User: The target is a DUF4248 domain-containing protein from Bacteroidaceae: MINGQKEQAEQEFRLRTYKKNELAMMYFPDVSKAAASRNFRRWIRNCPPMMKELDAMGYDKNRQYLLKAEVAVIVKHLGEPF

The starting antibody Fv is: VH: EVQLVESGGGLVQPGGSLRLSCAASGFTISGHFMSWVRQAPGKGLEWVSVITIEGDTYYADSVKGRFTISRHNSKNTLYLQMNSLRAEDTAVYYCARQNPTRMVWGQGTTVTVSS VL: DIVMTQSPSFLSASVGDRVTITCRASQGIVNFLAWYQQKPGKAPKLLIYAANILKSGVPSRFSGSGSGTEFTLTISSLQPEDFATYYCQQQPNYYPLTFGQGTKLEIK

Modelled complex:
């Protein structure tokens, strides 16, 4: 069996509203929720084109949720998390 | 199961052309950055090209103007068109799903450019 | 474009040794740095992402550190299966992506 595959393929990423820490854990699955959230915010903040798009749609850094449209922007810049 | 399978490698003379294919399964390539990375015999990894989710393309200086990355979303397949090949293009070519935390590599396909 | 420079290019070490490999970016890349292991005839395997996060299934003897322009990969107690070539790579928030030239780790 030739197997270059490392993950089971039953997962499907759905474009919807997520809690910020929920989506962060999808991008950073190998650390605690707190560490995932810190890295996720750091990556968003340090991607100027993504931040510009998020700001234009009213992104609130203090809100606990990401709206579907905000998630779409993040996925456009980072790719689907899985 | 997430998998990438490259094909289309072979022996070609300098100045020739070759098209590499990368069939993806277990995920949809249009949702991801897709890359070609090559490795000359005994040498390190060299990024060649990327196509972004929005379809923008970028190339290493060494291949710019000669290579074209593209994809066919309904076939879930990534391509690299290589023209005006040179001896220094001899390498194993890897297809990769570029992801900051979940990178996936194919097995590679060998291109040999020789007189 | 961002140039990634590794040192050393070649390292000879014994089982049980502590080894450190460094990677320097020509511009600040925050923590957008990955480390890969590659064995002969195989595709690279992701070890560490975001500079210091160990990928699931990678032994805890591997660790990463650094941010900005200076990064390190450390193997705390070298095992026989760790003899391979190691690459750093700047991650997708900056394109084009570039790799360090590699560090070949051989058994002494």
């Amino acid at each position: 069996m030739i197997n270059g595959q490392k993950e089971q393929a039953e997962q499907e990423f759905r474009l919807r509203t997520y809690k910020k820490n929920e989506l962060a854990m999808m991008y950073f699955p190998d650390v605690s929720k707190a560490a995932a959230s810190r890295n996720f915010r750091r990556w968003i903040r340090n991607c100027p084109p993504m931040m510009k798009e998020l700001d234009a749609m009213g992104y609130d850094k203090n809100r606990q949720y990401l709206l579907k449209a905000e998630v779409a922007v993040i996925v456009k810049h980072l790719g689907e998390p899985f | 199961e997430v998998q990438l399978v490259e094909s289309g490698g072979g022996l070609v003379q300098p100045g020739g052309s070759l098209r590499l294919s990368c069939a993806a399964s277990g995920f949809t390539i249009s949702g991801h950055f897709m890359s070609w990375v090559r490795q000359a015999p005994g040498k390190g990894l060299e990024w060649v090209s990327v196509i972004t989710i929005e379809g923008d393309t970028y190339y290493a200086d060494s291949v710019k103007g000669r290579f074209t990355i593209s994809r066919h979303n309904s076939k879930n397949t990534l391509y690299l068109q290589m023209n005006s090949l040179r001896a220094e293009d001899t390498a194993v070519y890897y297809c990769a799903r570029q992801n900051p935390t979940r990178m996936v590599w194919g097995q590679g396909t060998t291109v040999t450019v020789s007189s | 474009d961002i140039v990634m420079t590794q040192s050393p290019s070649f390292l000879s070490a014994s089982v049980g040794d502590r080894v450190t490999i460094t990677c320097r970016a020509s511009q600040g890349i925050v923590n957008f740095l990955a480390w890969y292991q590659q064995k002969p005839g195989k595709a690279p395997k992701l070890l560490i992402y975001a500079a210091n996060i160990l990928k699931s299934g990678v032994p805890s003897r591997f660790s990463g550190s650094g941010s900005g322009t200076e990064f390190t990969l450390t193997i705390s107690s070298l095992q026989p299966e760790d003899f391979a070539t190691y690459y750093c790579q700047q991650q997708p928030n900056y394109y084009p992506l570039t790799f360090g030239q590699g560090t070949k780790l051989e058994i002494k």

Advisor: All structures and binding effects discussed here are predictions, not measurements.

User: With each chain numbered sequentially, H: and L: marking the antibody's heavy and light chains, and target residues unprefixed, what does L:V30W do?

Advisor: Predicted affinity is lower. This CDR-L1 valine rests against R42 and N46 on a target helix, while tryptophan keeps only N46. The large ring probably fits this surface less well.

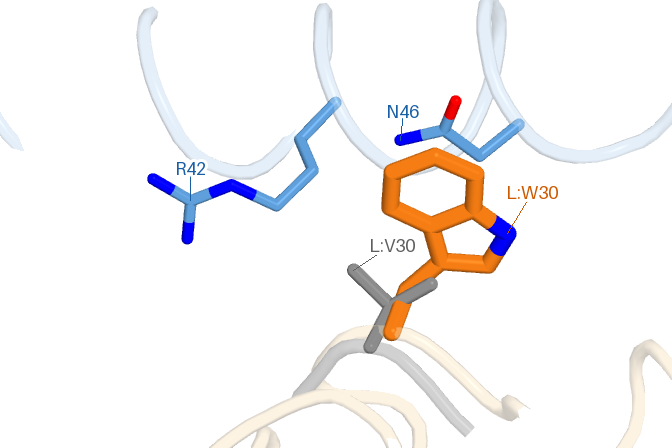
L:V30W beside R42 and N46, with the old side chain gray, the new one orange and target residues blue. Each close-up shows one of several predicted models, with close polar atoms joined by dashes; the discussion ignores those that don't recur across predictions.

User: What about L:I53R, in CDR-L2?

Advisor: Predicted affinity is far lower. Isoleucine makes a hydrophobic contact with V31, which a long, charged arginine may suit poorly. The variant has no reliable modelled pose, so its contacts are unknown.

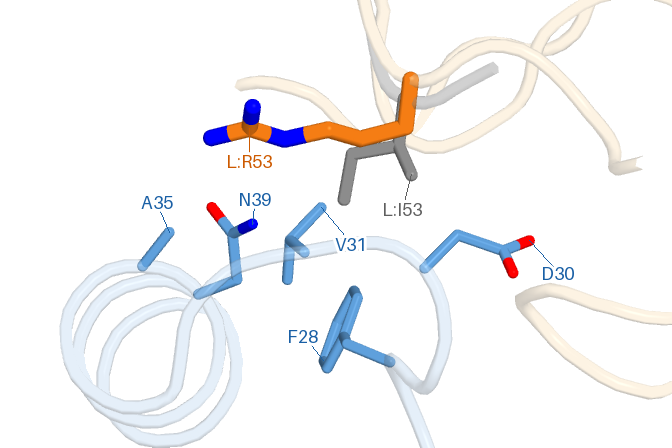
L:I53R with target residues F28, D30 and V31.

User: And L:Y49N, L:Q91V and L:Y94L together?

Advisor: They lower predicted affinity. Framework residue L:Y49 lies against F28 and D30, hydrogen-bonding to D30's backbone and side chain, while the two CDR-L3 residues only graze W43 and N46. None of the replacements holds a steady contact, and H:R102 loses its bond to M26, though some contacts form elsewhere. Losing L:Y49 is a plausible cause, but this variant does not isolate it.

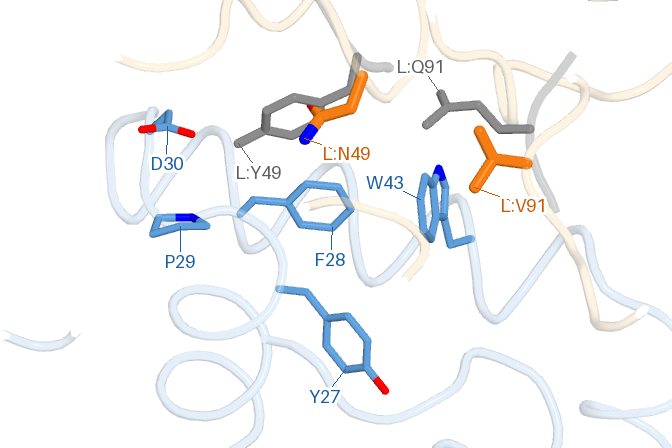
L:Y49N and L:Q91V with target residues F28, D30 and W43.

User: How does L:F32K fare in CDR-L1?

Advisor: Predicted affinity is about the same. Phenylalanine sits against W43 and N46. Lysine keeps the W43 contact and hydrogen-bonds to the N46 backbone, apparently an even trade.

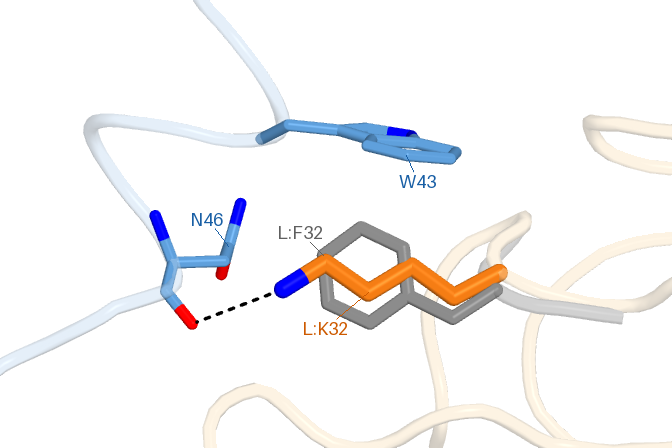
L:F32K beside target residues W43 and N46.

User: And L:F32L?

Advisor: Here predicted affinity is lower. Leucine retains W43 but loses N46. Alongside the lysine result, this suggests that reaching both residues matters more than being hydrophobic.

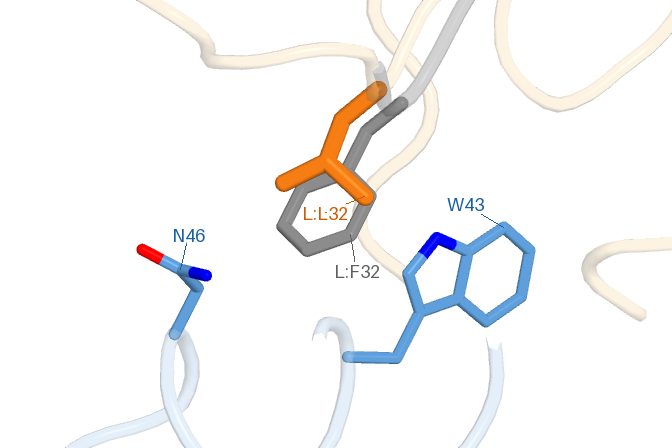
L:F32L beside target residues W43 and N46.

User: What happens with H:E54G, in CDR-H2?

Advisor: Predicted affinity hardly changes. Glutamate touches K76 and forms a salt bridge with it, and glycine does neither. The pair may be worth little because water competes for both charges.

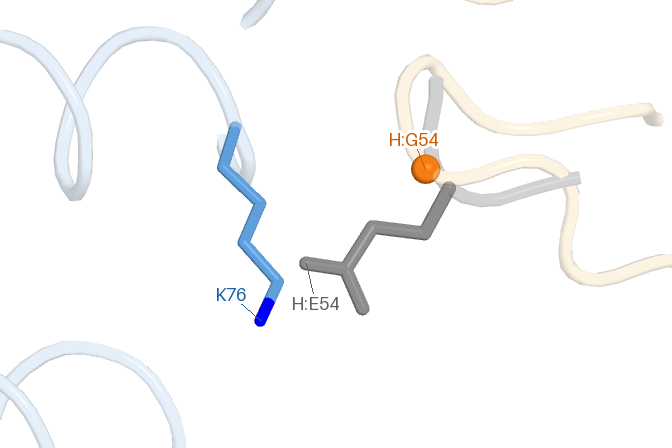
H:E54G beside target residue K76.

User: What does H:H32N do in CDR-H1?

Advisor: It leaves predicted affinity roughly level. Histidine lies against E80 and F82, whereas asparagine only brushes G79 and E80, and H:I53 loses touch with G79. That packing seems dispensable.

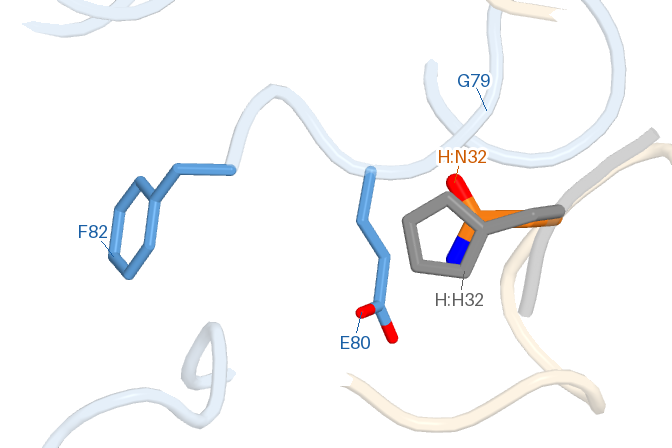
H:H32N with target residues G79, E80 and F82.

User: How about L:Y49K?

Advisor: Predicted affinity is much lower, and no dependable pose emerges. Lysine could in principle pair with D30, but it probably cannot replace the tyrosine's combination of aromatic packing against F28 and hydrogen bonding to D30.

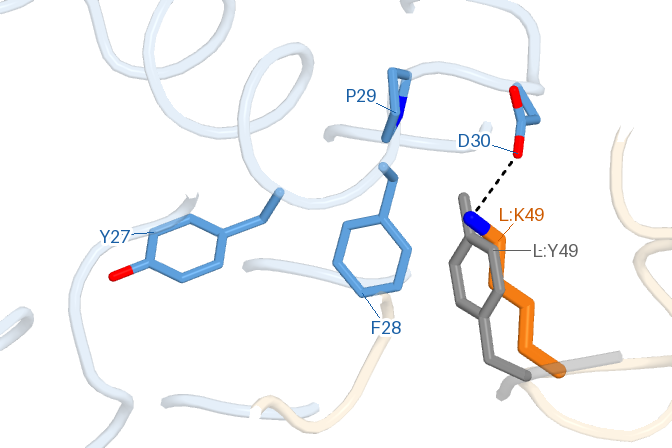
L:Y49K with target residues Y27, F28, P29 and D30.

User: And H:I53V, in CDR-H2?

Advisor: Predicted affinity is higher, and this becomes the working design. Isoleucine contacts V75 and G79, while valine, one carbon smaller, settles against K76. The shorter branched side chain may fit this helix end more comfortably.

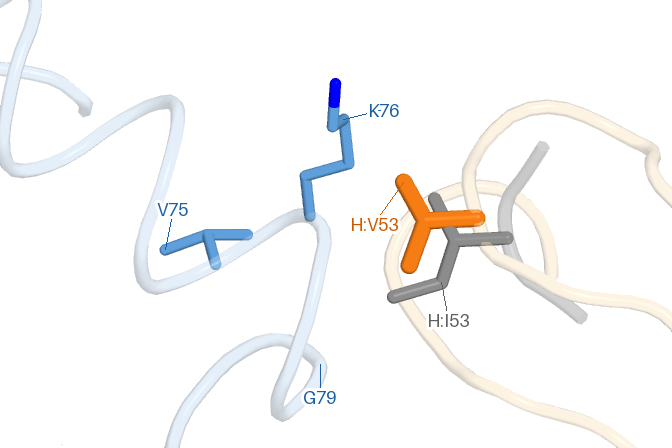
H:I53V with target residues V75, K76 and G79.

User: What comes of combining L:F32R, L:L54V and L:S56D?

Advisor: The combination has lower predicted affinity than the working design. L:R32 touches W43 and bonds to its backbone but gives up R42 and N46. In CDR-L2, L:V54 grazes D30 as leucine does, and L:D56 keeps the backbone bond to D30 while bringing two negative charges together. Lost packing, repulsion or both may outweigh new heavy-chain contacts with G79 and E80.

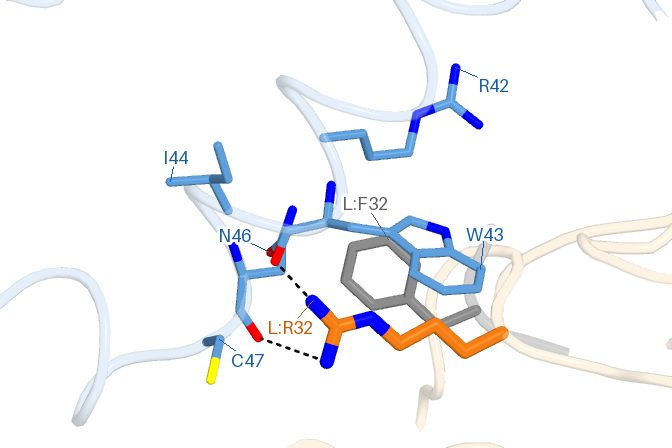
L:F32R with target residues R42, W43 and N46.

User: What about H:P100M, in CDR-H3?

Advisor: Predicted affinity is essentially unchanged. Methionine keeps proline's contact with W43 and also reaches Y27 and F28. The contacts do not explain why this extra packing brings no gain.

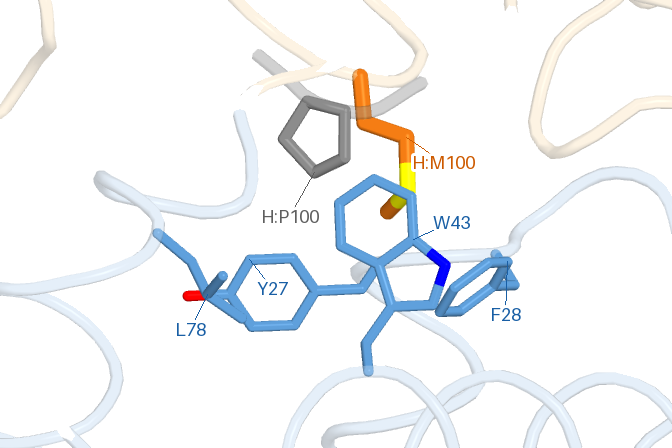
H:P100M with target residues Y27, F28 and W43.

User: And L:S56Y?

Advisor: Predicted affinity holds steady. Both residues bond to D30 through their own backbone, which probably explains why a much larger neutral side chain is tolerated. H:F33 also gains a contact with G79, without evident benefit.

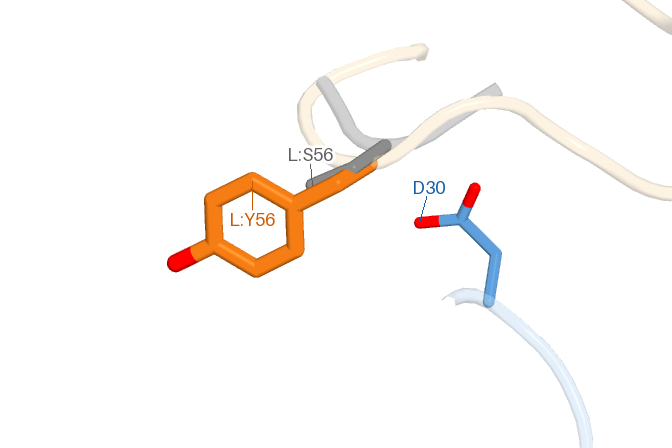
L:S56Y beside target residue D30.

User: How does H:H32Y turn out?

Advisor: It gives far lower predicted affinity. In the working design histidine touches just E80; tyrosine adds F82 packing and hydrogen bonds to E80 and the F82 backbone. Other heavy-chain contacts appear too, but L:F32 loses N46 and L:K55 loses a salt bridge to D30. The larger ring may shift the antibody at the light chain's expense.

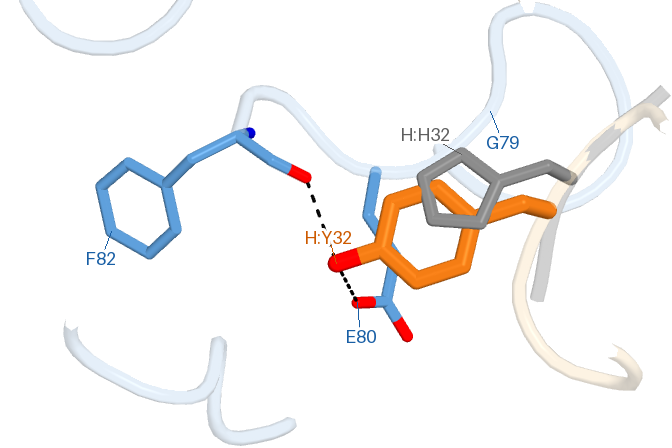
H:H32Y with target residues G79, E80 and F82.

User: What do H:R102Y, L:A50T and L:Y94K do together?

Advisor: Predicted affinity comes out lower. In CDR-H3, H:R102 bonds to the backbones of M26 and P81 and lies against P29 and F82. Tyrosine loses all of this, and neighbouring H:N99 and H:T101 lose their bonds to E80 and Y27. L:T50 meets F28 more firmly than alanine does and contacts form elsewhere with L78 and F82, while neither L:Y94 nor L:K94 steadily engages the target. The lost arginine is the likeliest cause, though it is not changed alone.

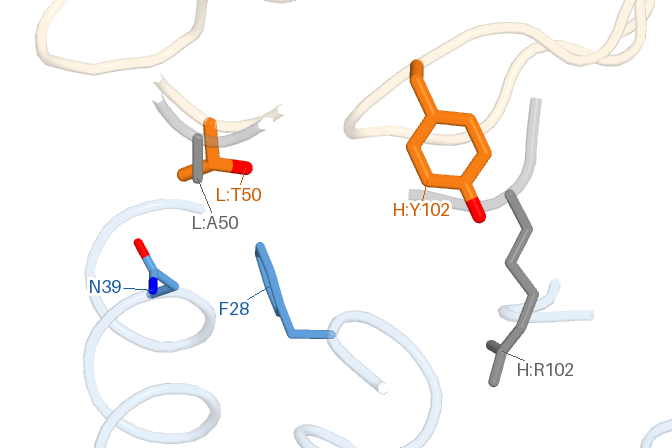
H:R102Y and L:A50T with target residues F28 and N39, the old binder overlaid on the new pose.

User: What about H:F33W, in CDR-H1?

Advisor: There is little change in predicted affinity. Either ring rests against target residue H77, and tryptophan's added hydrogen bond to the K76 backbone brings no apparent advantage.

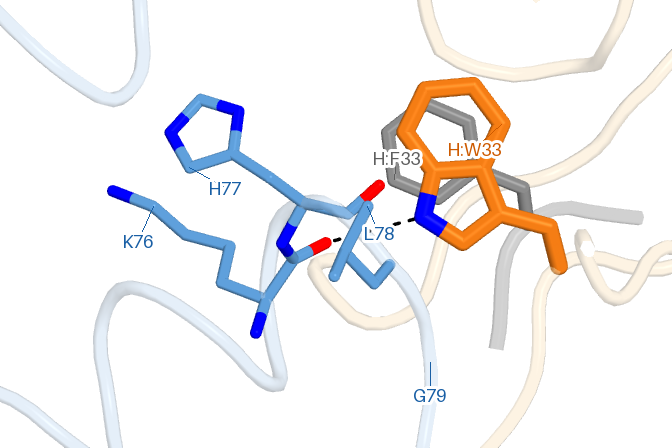
H:F33W with target residues K76 and H77.

User: And H:T101S, in CDR-H3?

Advisor: This gives higher predicted affinity and joins H:I53V in the working design. Serine preserves the hydrogen bond to the Y27 backbone, while its packing moves from Y27 and F28 to P29. Dropping threonine's methyl group may let the two loops fit together more easily.

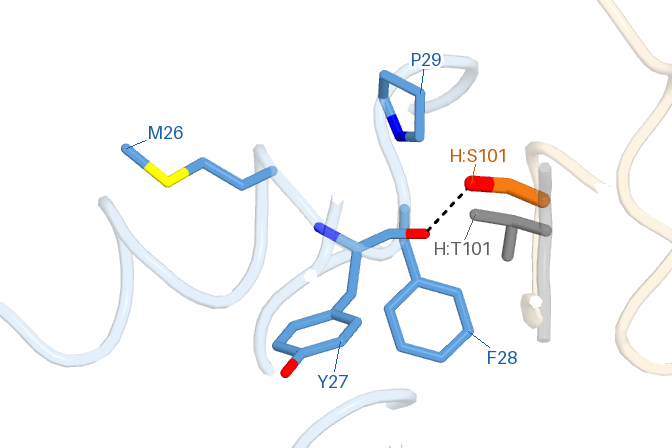
H:T101S with target residues Y27, F28 and P29.

User: What does L:Y94K do alone?

Advisor: Predicted affinity stays about level. In this working design the tyrosine touches C47, whereas lysine finds no steady partner. H:F33 picks up L78 and G79, which may compensate, or the C47 contact may simply matter little.

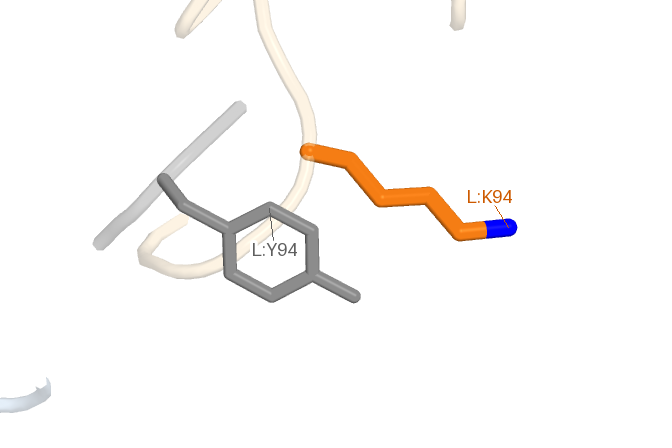
L:Y94K, with the old binder overlaid on the new pose and no target residue close enough to show.

User: How about H:D56S, L:N52S and L:L54V together?

Advisor: Predicted affinity is higher, so all three enter the working design. The first two positions, in CDR-H2 and CDR-L2, have no steady target contact before or after, and L:V54 still only skims D30. Nearby L:I53 gains a contact with F28, hinting at a small loop adjustment, but no single mutation can be credited.

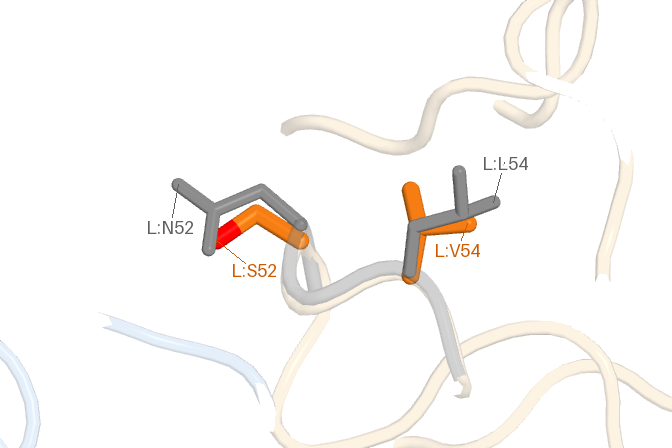
L:L54V and L:N52S, with no target residue close enough to show.

User: Which design is best overall?

Advisor: The one carrying H:I53V, H:D56S, H:T101S, L:N52S and L:L54V. Its predicted affinity is far higher than the starting design's, and its interface is modelled with confidence: VH: EVQLVESGGGLVQPGGSLRLSCAASGFTISGHFMSWVRQAPGKGLEWVSVITVEGSTYYADSVKGRFTISRHNSKNTLYLQMNSLRAEDTAVYYCARQNPSRMVWGQGTTVTVSS VL: DIVMTQSPSFLSASVGDRVTITCRASQGIVNFLAWYQQKPGKAPKLLIYAASIVKSGVPSRFSGSGSGTEFTLTISSLQPEDFATYYCQQQPNYYPLTFGQGTKLEIK

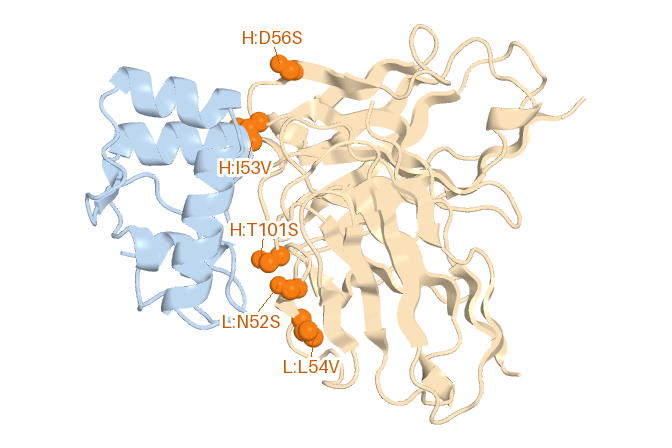
The final complex, with the target pale blue, the binder pale orange and side chains that differ from the start as orange spheres.

User: What does this target want from a binder?

Advisor: The predictions favor an aromatic hydrogen-bonding residue, L:Y49, and a hydrophobic one, L:I53, against the target loop from F28 to V31. Positively charged replacements fare very poorly at both. Along the helix bearing R42, W43 and N46, they favor compact L:V30 and a side chain like L:F32 that reaches both W43 and N46.

On the heavy chain, they favor small residues, H:V53 against K76 and H:S101 bonded to Y27, and probably H:R102 bridging the backbones of M26 and P81. Histidine or asparagine suits the H:H32 site, but tyrosine is best avoided. Enlarging side chains to add contacts brings no predicted gain here; the gains come with modest trimming that preserves the contacts of both chains.